# Designing a minibinder against a PaaI family thioesterase

The target is a PaaI family thioesterase from Pseudomonadota, possibly a single domain of the full protein. Its binding site combines a loop-rich stretch, the face of a helix and nearby strands.

Target sequence: MTSETSLGLSDQAAAAFDSTAEIPPGFFPYVSISPYIAHLGPMYQREDENGLMVIGLRIGESHLNLHRKAHGGMLAVLIDNAYGYNIARVRQQSVVTAHLSIDYLEAVEPGDWLEAHVRLTKSGGRLCFAECILRVGEREMVRANGILPIVKTAS

Starting binder, 63 residues: MSAEERLKKMLDELKKEDPELYEIVRKAFEEAMKRAKDEGSDSPEVTDKIYENMINLIYFHLH

Predicted starting complex, target first:
Amino acid sequence: MTSETSLGLSDQAAAAFDSTAEIPPGFFPYVSISPYIAHLGPMYQREDENGLMVIGLRIGESHLNLHRKAHGGMLAVLIDNAYGYNIARVRQQSVVTAHLSIDYLEAVEPGDWLEAHVRLTKSGGRLCFAECILRVGEREMVRANGILPIVKTAS
Amino acid sequence: MSAEERLKKMLDELKKEDPELYEIVRKAFEEAMKRAKDEGSDSPEVTDKIYENMINLIYFHLH
Repeated sequence: MTSETSLGLSDQAAAAFDSTAEIPPGFFPYVSISPYIAHLGPMYQREDENGLMVIGLRIGESHLNLHRKAHGGMLAVLIDNAYGYNIARVRQQSVVTAHLSIDYLEAVEPGDWLEAHVRLTKSGGRLCFAECILRVGEREMVRANGILPIVKTAS
Repeated sequence: MSAEERLKKMLDELKKEDPELYEIVRKAFEEAMKRAKDEGSDSPEVTDKIYENMINLIYFHLH
């Protein structure tokens, strides 16, 4: 439990070991309106030095495959959400995913604090290109690239 | 225009054009603000970023 307030929504919520895990400094809540994303459990965000949002998640039991590692499909969902959110933030544009390539480099363990770090590459008018690294501390666990066509312009 | 003012304007339009999405975003906003308060991270800077979070979700979800 972090220092400044320990009060959750209710006191019984603090009894679960995963729900009380320490959140790294600088992170504040991230809430999604996608029901699928919301089912991943509590997520957090912080701004990086380039103005992009890092999305953070504590890996718990509901995220694991049969080998008790973070499920590769769940990691893909986290990456895809991080791309879309950051494009919406930077370009104020809605996109869909046309392509997502993923290199799974190291297994992510239960209890890990996993961070999605995004880089948006400059692109033409109708396509956005993104890169993402999933990190645990300084270790790069997953590397991904995405191609995301724009489906509605803000103008 | 502040993030708060931008969100209010977007929500006013959304309430007319897509009341279902309006309610979803309103609930997400209330949840984000409550979590920030409960966790002691409800500074003005974080509050501004929560407004931006909601704006970004609207863009992310708009068809």

Binder helix 2 lies along the target's Pro29 to Ile33 loop, while helix 3 crosses target Tyr85, Ala88 and Arg89. All structures and binding outcomes here come from computation, not measurement.

Each candidate is compared with the parent sequence, the best binder so far, and its mutations are carried forward only if predicted binding improves.

## 1. L62S and H63Y

Q: In the binder's tail, Leu62 grazes target Ser94, and the His63 backbone hydrogen-bonds to target Lys152. What happens to binding with L62S and H63Y?

A: Predicted binding stays about level. Ser62 makes only glancing contacts, while Tyr63 trades the hydrogen bond for packing on target Val96 and Val151. Gains and losses may cancel.

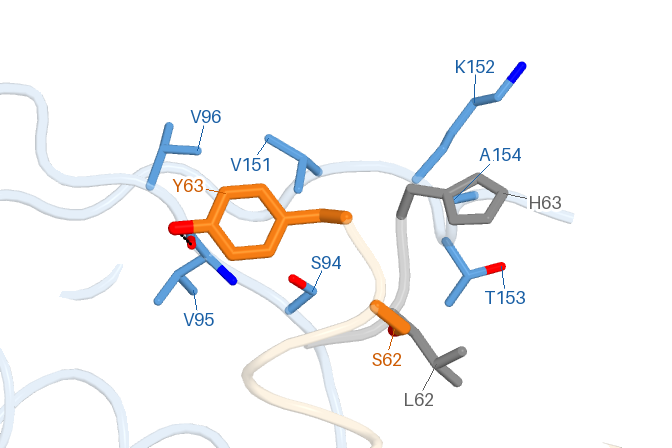
L62S and H63Y near target Ser94, Val96, Val151 and Lys152, with old side chains gray, new ones orange and target residues blue. Dashes in these pictures mark polar contacts in a single prediction; the text goes by what most predictions agree on, which may be fewer bonds.

## 2. A36L

Q: Binder Ala36, in helix 2, rests on target Pro29. In the model, does A36L tighten or loosen the complex?

A: Neither; the modelled complex is about as tight. Leucine meets the same proline, and binder Glu31 loses target Val31. The added bulk apparently finds no new surface to bury.

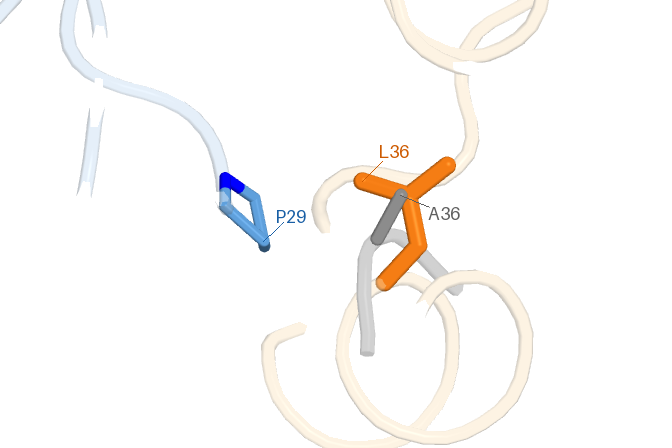
A36L beside target Pro29.

## 3. G40D

Q: Gly40 sits in a binder loop without steady target contact. Does G40D enhance binding?

A: No, predicted binding is essentially unaltered. Aspartate also lacks a steady partner, so its charge probably faces solvent.

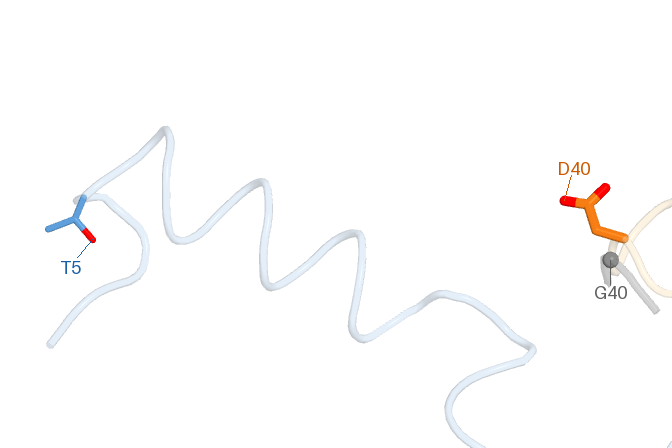
G40D with target Thr5.

## 4. K34F and R35E

Q: In binder helix 2, Lys34 has no steady target contact, while Arg35 lies against target Pro29 and hydrogen-bonds to the backbone of Tyr30 and Met43. How does binding respond to K34F and R35E?

A: Binding is predicted to deteriorate, and the candidate's placement on the target is uncertain. Glutamate could be repelled by the backbone oxygens that suit arginine, but neither mutation can be singled out.

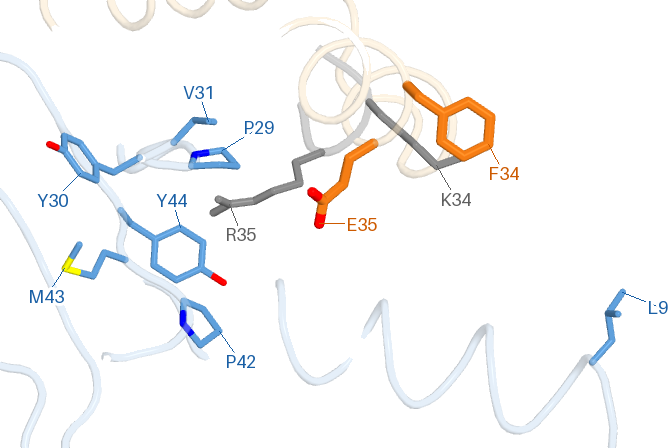
K34F and R35E near target Pro29, Tyr30 and Met43.

## 5. F60T

Q: Binder Phe60, late in helix 3, sits against target Gly84 and Tyr85. Does F60T tighten or loosen the modelled complex?

A: It tightens the modelled complex and joins the parent sequence. Thr60 contacts target Ala88, and its backbone hydrogen-bonds to Ser94. Binder Asn56 gains a hydrogen bond to target Tyr85 and binder Tyr59 reaches Ala88, though helix 2 loses some packing. Removing the rigid ring may let helix 3 settle better.

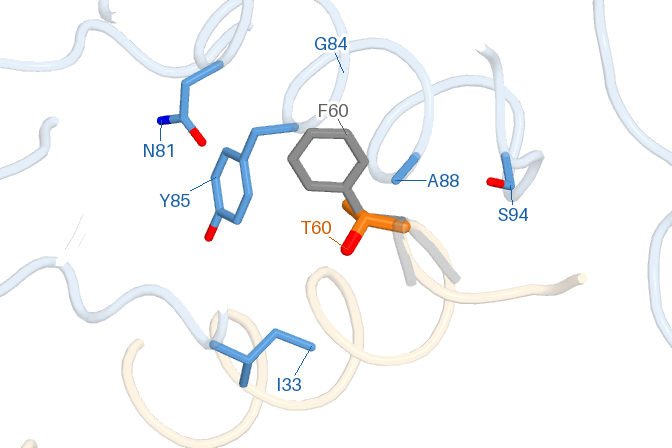
F60T among target Gly84, Tyr85, Ala88 and Ser94.

## 6. I24M

Q: Binder Ile24, in helix 2, leans on target Ile33. Does I24M enhance binding?

A: Yes, it enhances predicted binding and is kept. Methionine retains the Ile33 contact, and binder Glu31 regains target Val31. A flexible, unbranched chain may fit this hydrophobic spot more easily.

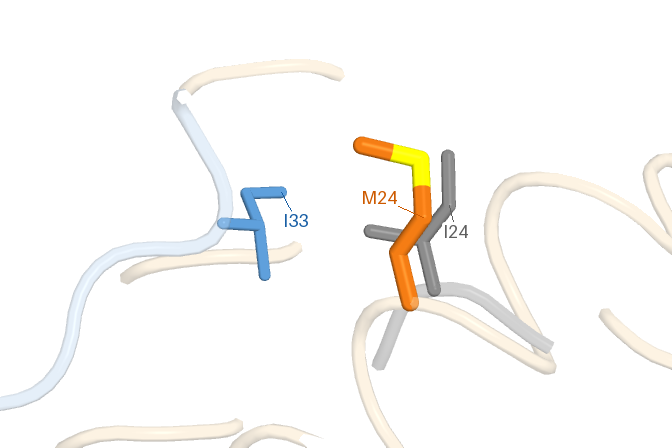
I24M against target Ile33.

## 7. T60Q

Q: Binder Thr60 hydrogen-bonds through its backbone to target Ser94. What happens to binding with T60Q?

A: Predicted binding improves greatly, and the mutation is adopted. Gln60 keeps that bond, lies along target Gly84, Tyr85 and Ala88, and hydrogen-bonds to Asn81, although binder Leu57 loses target Ile33. Glutamine seems to combine useful reach with a polar tip that phenylalanine lacks.

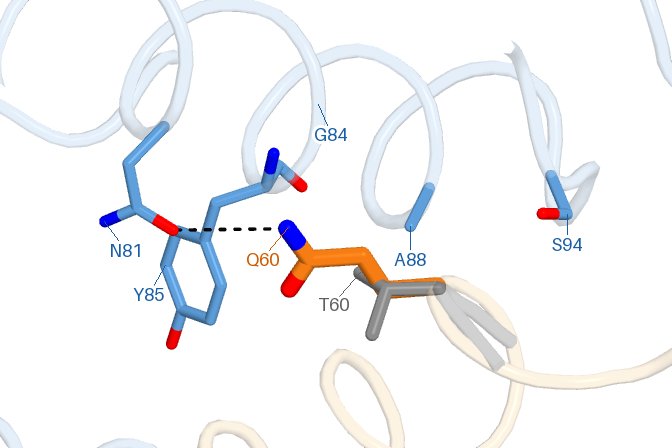
T60Q with target Asn81, Gly84, Tyr85, Ala88 and Ser94.

## 8. L57Q

Q: Binder Leu57, in helix 3, nestles against target Ser32 and Tyr85. In the model, does L57Q tighten or loosen the complex?

A: It loosens the modelled complex. Gln57 hydrogen-bonds to target Tyr30 and the Ile33 backbone and touches Ser32 and Ile33, but leaves Tyr85. The new bonds may not repay the cost of burying an amide in place of a hydrophobic group.

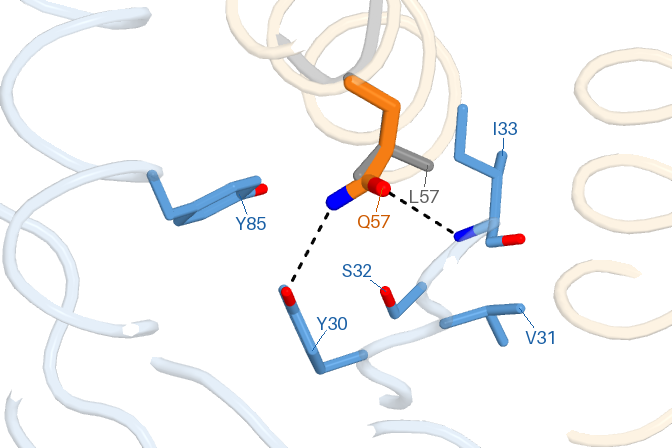
L57Q among target Tyr30, Ser32, Ile33 and Tyr85.

## 9. N56A and H63N

Q: Binder Asn56, in helix 3, touches target Tyr85 and Arg89 and hydrogen-bonds to the tyrosine. Binder His63 now just brushes target Lys152. Do N56A and H63N enhance binding?

A: No, they reduce predicted binding. Ala56 keeps the packing but cannot form the side-chain bond, and Asn63 rests on target Ser94. Binder Asn53 also loses its hydrogen bond to Tyr85. Weaker polar pairing around that tyrosine is a plausible cause, though the mutations are not separated.

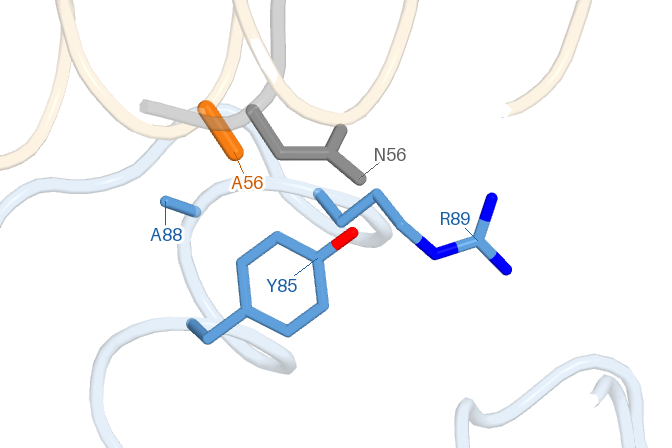
N56A beside target Tyr85, Ala88 and Arg89.

## 10. A32V and K37P

Q: In binder helix 2, Ala32 contacts target Val31, while Lys37 has no steady partner. What do A32V and K37P do to binding?

A: Binding is expected to deteriorate. Val32 adds target Pro29 and Pro37 makes no steady contact, while binder Gln60 loses its backbone bond to target Ser94. Proline disrupts helices and valine suits them less than alanine, so either could be responsible.

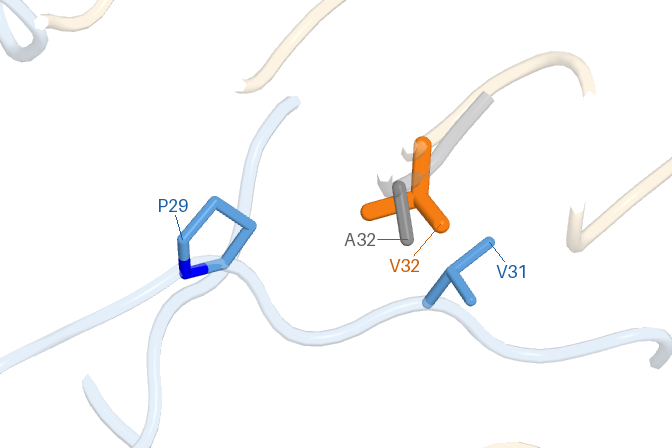
A32V near target Pro29 and Val31.

## 11. N53Y

Q: Binder Asn53, in helix 3, hydrogen-bonds to target Gln45, Tyr85 and the Val31 backbone. Does N53Y tighten or loosen the modelled complex?

A: It loosens the modelled complex greatly. Tyr53 keeps the Val31 bond but merely presses against Gln45 and Tyr85. Salt bridges from binder Lys49 to target Glu47 and binder Glu52 to target Arg89 disappear. Tyrosine is probably too long to satisfy this polar pocket.

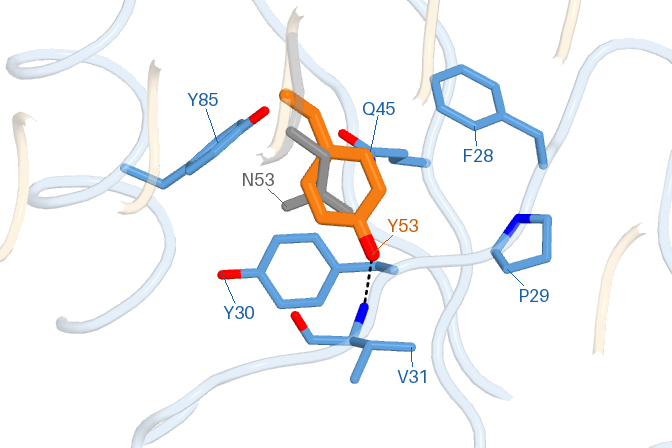
N53Y among target Val31, Gln45 and Tyr85.

## 12. L62N

Q: Leu62, in the binder's tail, skims target Ser94. Does L62N enhance binding?

A: No, it reduces predicted binding. Yet the Asn62 backbone hydrogen-bonds to Ser94 and binder Leu57 regains target Ile33, so the contacts do not explain the decline.

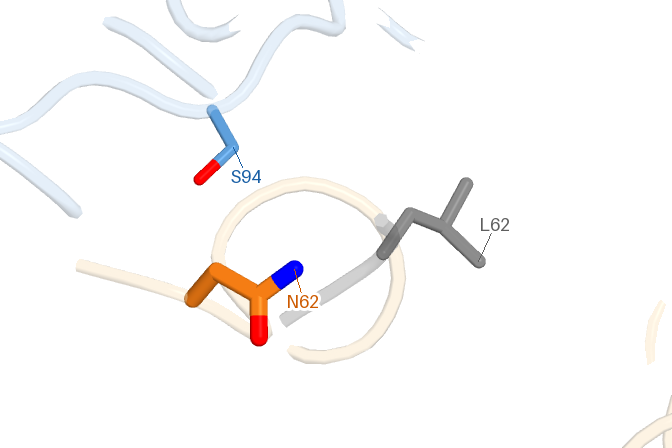
L62N near target Ser94, with the old binder laid onto the new pose.

## 13. A36Q and L62F

Q: Binder Ala36 and Leu62 only lightly touch target Pro29 and Ser94, respectively. What happens to binding with A36Q and L62F?

A: Predicted binding deteriorates. Gln36 stays marginal, Phe62 rests on Ser94, and binder Leu57 recovers target Ile33. These contacts offer no clear reason, and either mutation could be at fault.

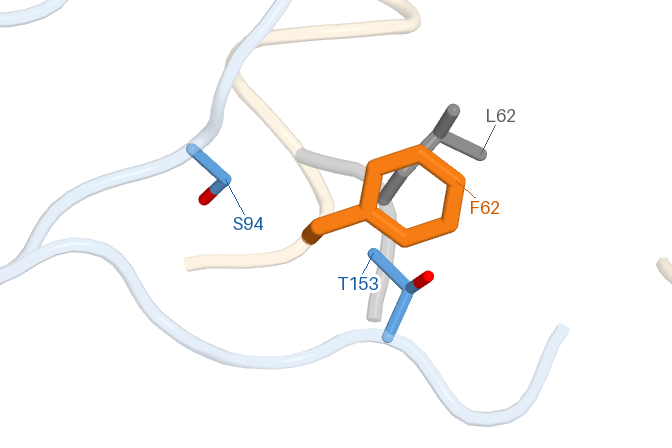
L62F near target Ser94 and Thr153.

## 14. R6Y and E39I

Q: Binder Arg6, in helix 1, grazes target Gln92. Binder Glu39, in helix 2, touches target Thr20 and Tyr44 and hydrogen-bonds to the latter. Do R6Y and E39I tighten or loosen the modelled complex?

A: Neither; predicted binding hardly moves. Tyr6 has no steady contact, while Ile39 shifts onto target Ile23 and Pro29. Hydrophobic packing may offset the lost hydrogen bond.

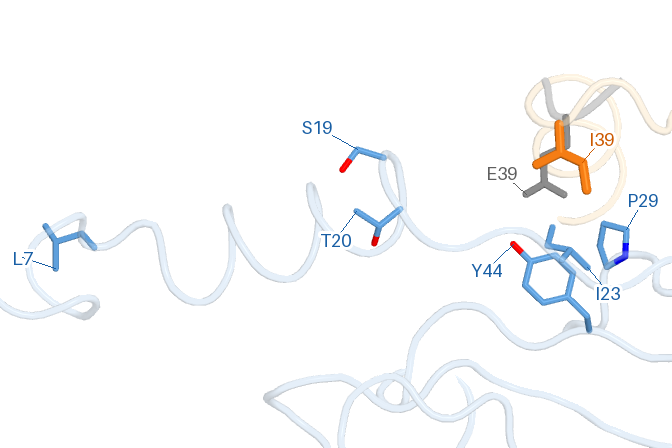
E39I among target Thr20, Ile23, Pro29 and Tyr44.

## 15. Y59E

Q: Binder Tyr59, in helix 3, covers target Ala88 and Gln92. Does Y59E enhance binding?

A: No, it sharply reduces predicted binding. Glu59 only skims those residues and Ser94, and binder Asn56 loses its bond to target Tyr85. A charged group is probably a poor substitute for a broad ring on this uncharged patch.

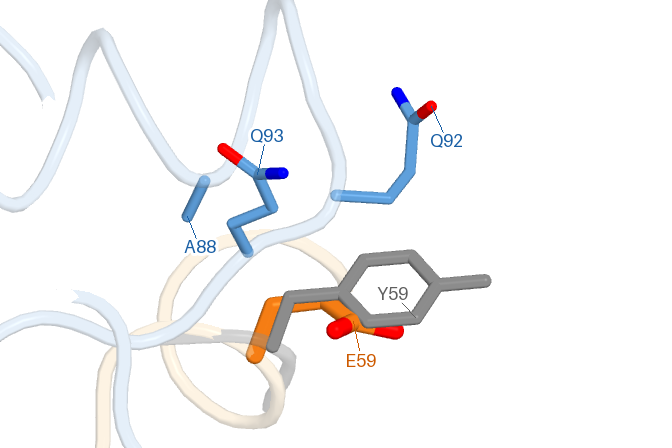
Y59E near target Ala88, Gln92 and Gln93.

## 16. N53I

Q: Binder Asn53 links target Gln45, Tyr85 and the Val31 backbone through hydrogen bonds. How does binding respond to N53I?

A: Predicted binding deteriorates severely. Ile53 contacts target Phe28 and makes none of those bonds, while binder Arg35 and Glu39 lose target Pro42 and Tyr44, respectively. As with tyrosine, leaving the pocket's polar groups unpaired appears costly.

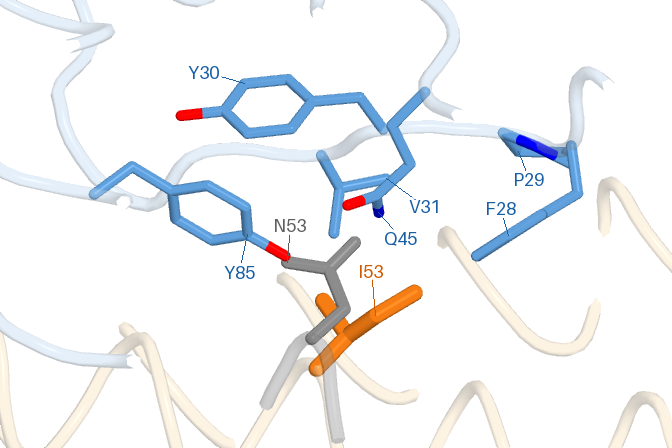
N53I among target Phe28, Val31, Gln45 and Tyr85.

## 17. R35I and H63I

Q: Binder Arg35 lies against target Pro29 and Pro42 and hydrogen-bonds to the Tyr30 and Met43 backbone. Binder His63 brushes target Lys152. Do R35I and H63I tighten or loosen the modelled complex?

A: Neither; predicted binding is much the same. Ile35 retains only Pro29, and Ile63 makes faint contacts. Arginine's bonds thus look dispensable here, suggesting that the decline with K34F and R35E involves more than their loss.

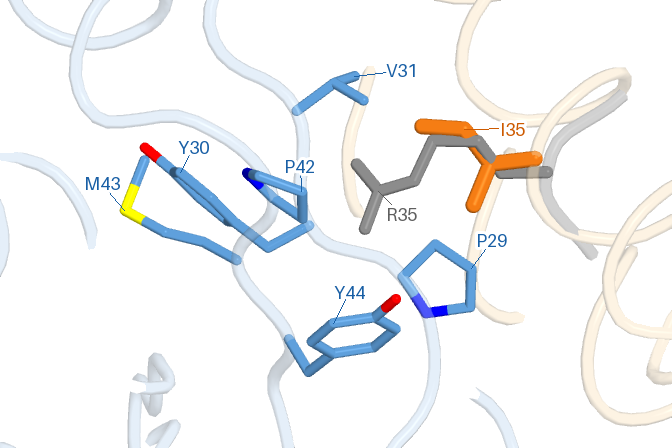
R35I near target Pro29, Tyr30, Pro42 and Met43.

## 18. A28S

Q: Binder Ala28, in helix 2, lightly touches target Val31 and Ile33. Does A28S enhance binding?

A: No, it reduces predicted binding. Ser28 remains at the fringe of those residues and Ser32, so contacts explain little. An unpaired hydroxyl beside hydrophobic groups, or serine's weaker helix preference, may contribute.

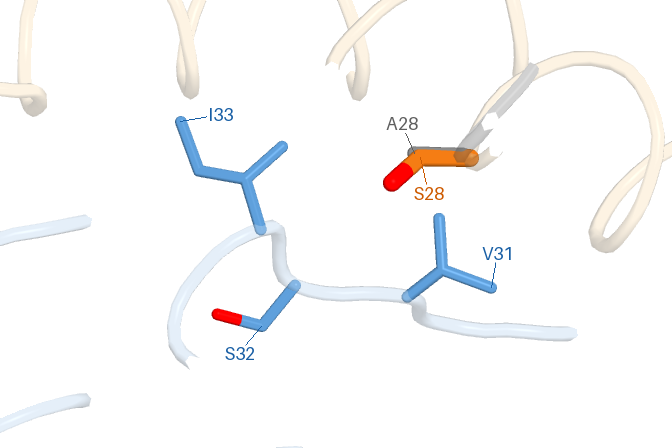
A28S near target Val31, Ser32 and Ile33.

## 19. N53H and H63N

Q: Binder Asn53 hydrogen-bonds to target Gln45, Tyr85 and the Val31 backbone, while binder His63 grazes target Lys152. What happens to binding with N53H and H63N?

A: Predicted binding improves, and both mutations are kept. His53 preserves those bonds and adds packing on target Tyr30, Gln45 and Tyr85, while Asn63 remains peripheral. Binder Leu57 regains target Ile33, though the salt bridge from binder Lys49 to target Glu47 is lost. Histidine's compact polar ring is the likelier contributor, but it is not tested alone.

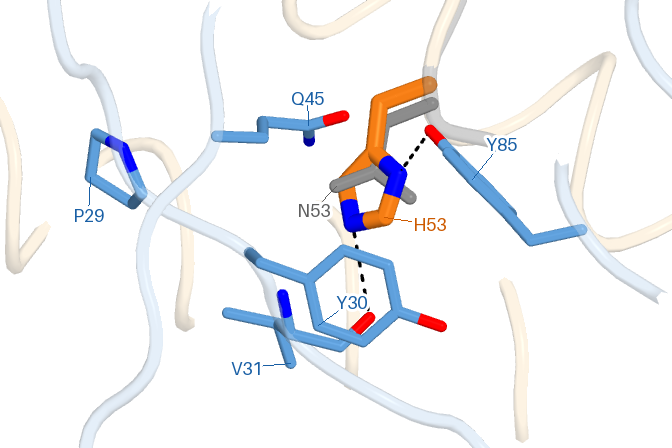
N53H among target Tyr30, Val31, Gln45 and Tyr85.

## The resulting design

Candidate 19 is the best overall, carrying I24M, N53H, F60Q and H63N relative to the start. Its predicted binding is far better, and its interface is modelled with confidence.

Final binder: MSAEERLKKMLDELKKEDPELYEMVRKAFEEAMKRAKDEGSDSPEVTDKIYEHMINLIYQHLN

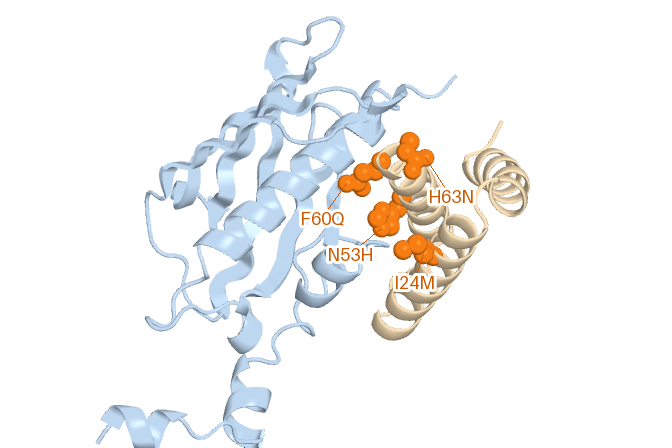
The whole final complex, with the target pale blue, the binder pale orange and side chains that differ from the start as orange spheres.

## What this target wants

The predictions favor an interface carried by binder helix 3 around target Tyr85. Binder position 53 does best with histidine or asparagine, able to hydrogen-bond to target Gln45, Tyr85 and the Val31 backbone. Position 60 favors glutamine reaching target Asn81, and position 59 a broad ring over target Ala88 and Gln92. Hydrophobic Leu57 and, less certainly, polar Asn56 complete this binder face.

Along binder helix 2, the models favor methionine at 24 against target Ile33 and alanine at 28. Positions 35, 36, 39, 40 and 63 tolerate some substitutions, though several are tested only in pairs.

The predictions argue against tyrosine or isoleucine at binder position 53, glutamate at 59, glutamine at 57, serine at 28 and asparagine at 62. Paired mutations also suggest caution with glutamate at 35, phenylalanine at 62 and proline within helix 2. Added hydrogen bonds alone do not ensure better predicted binding; they seem most useful when the side chain also packs well.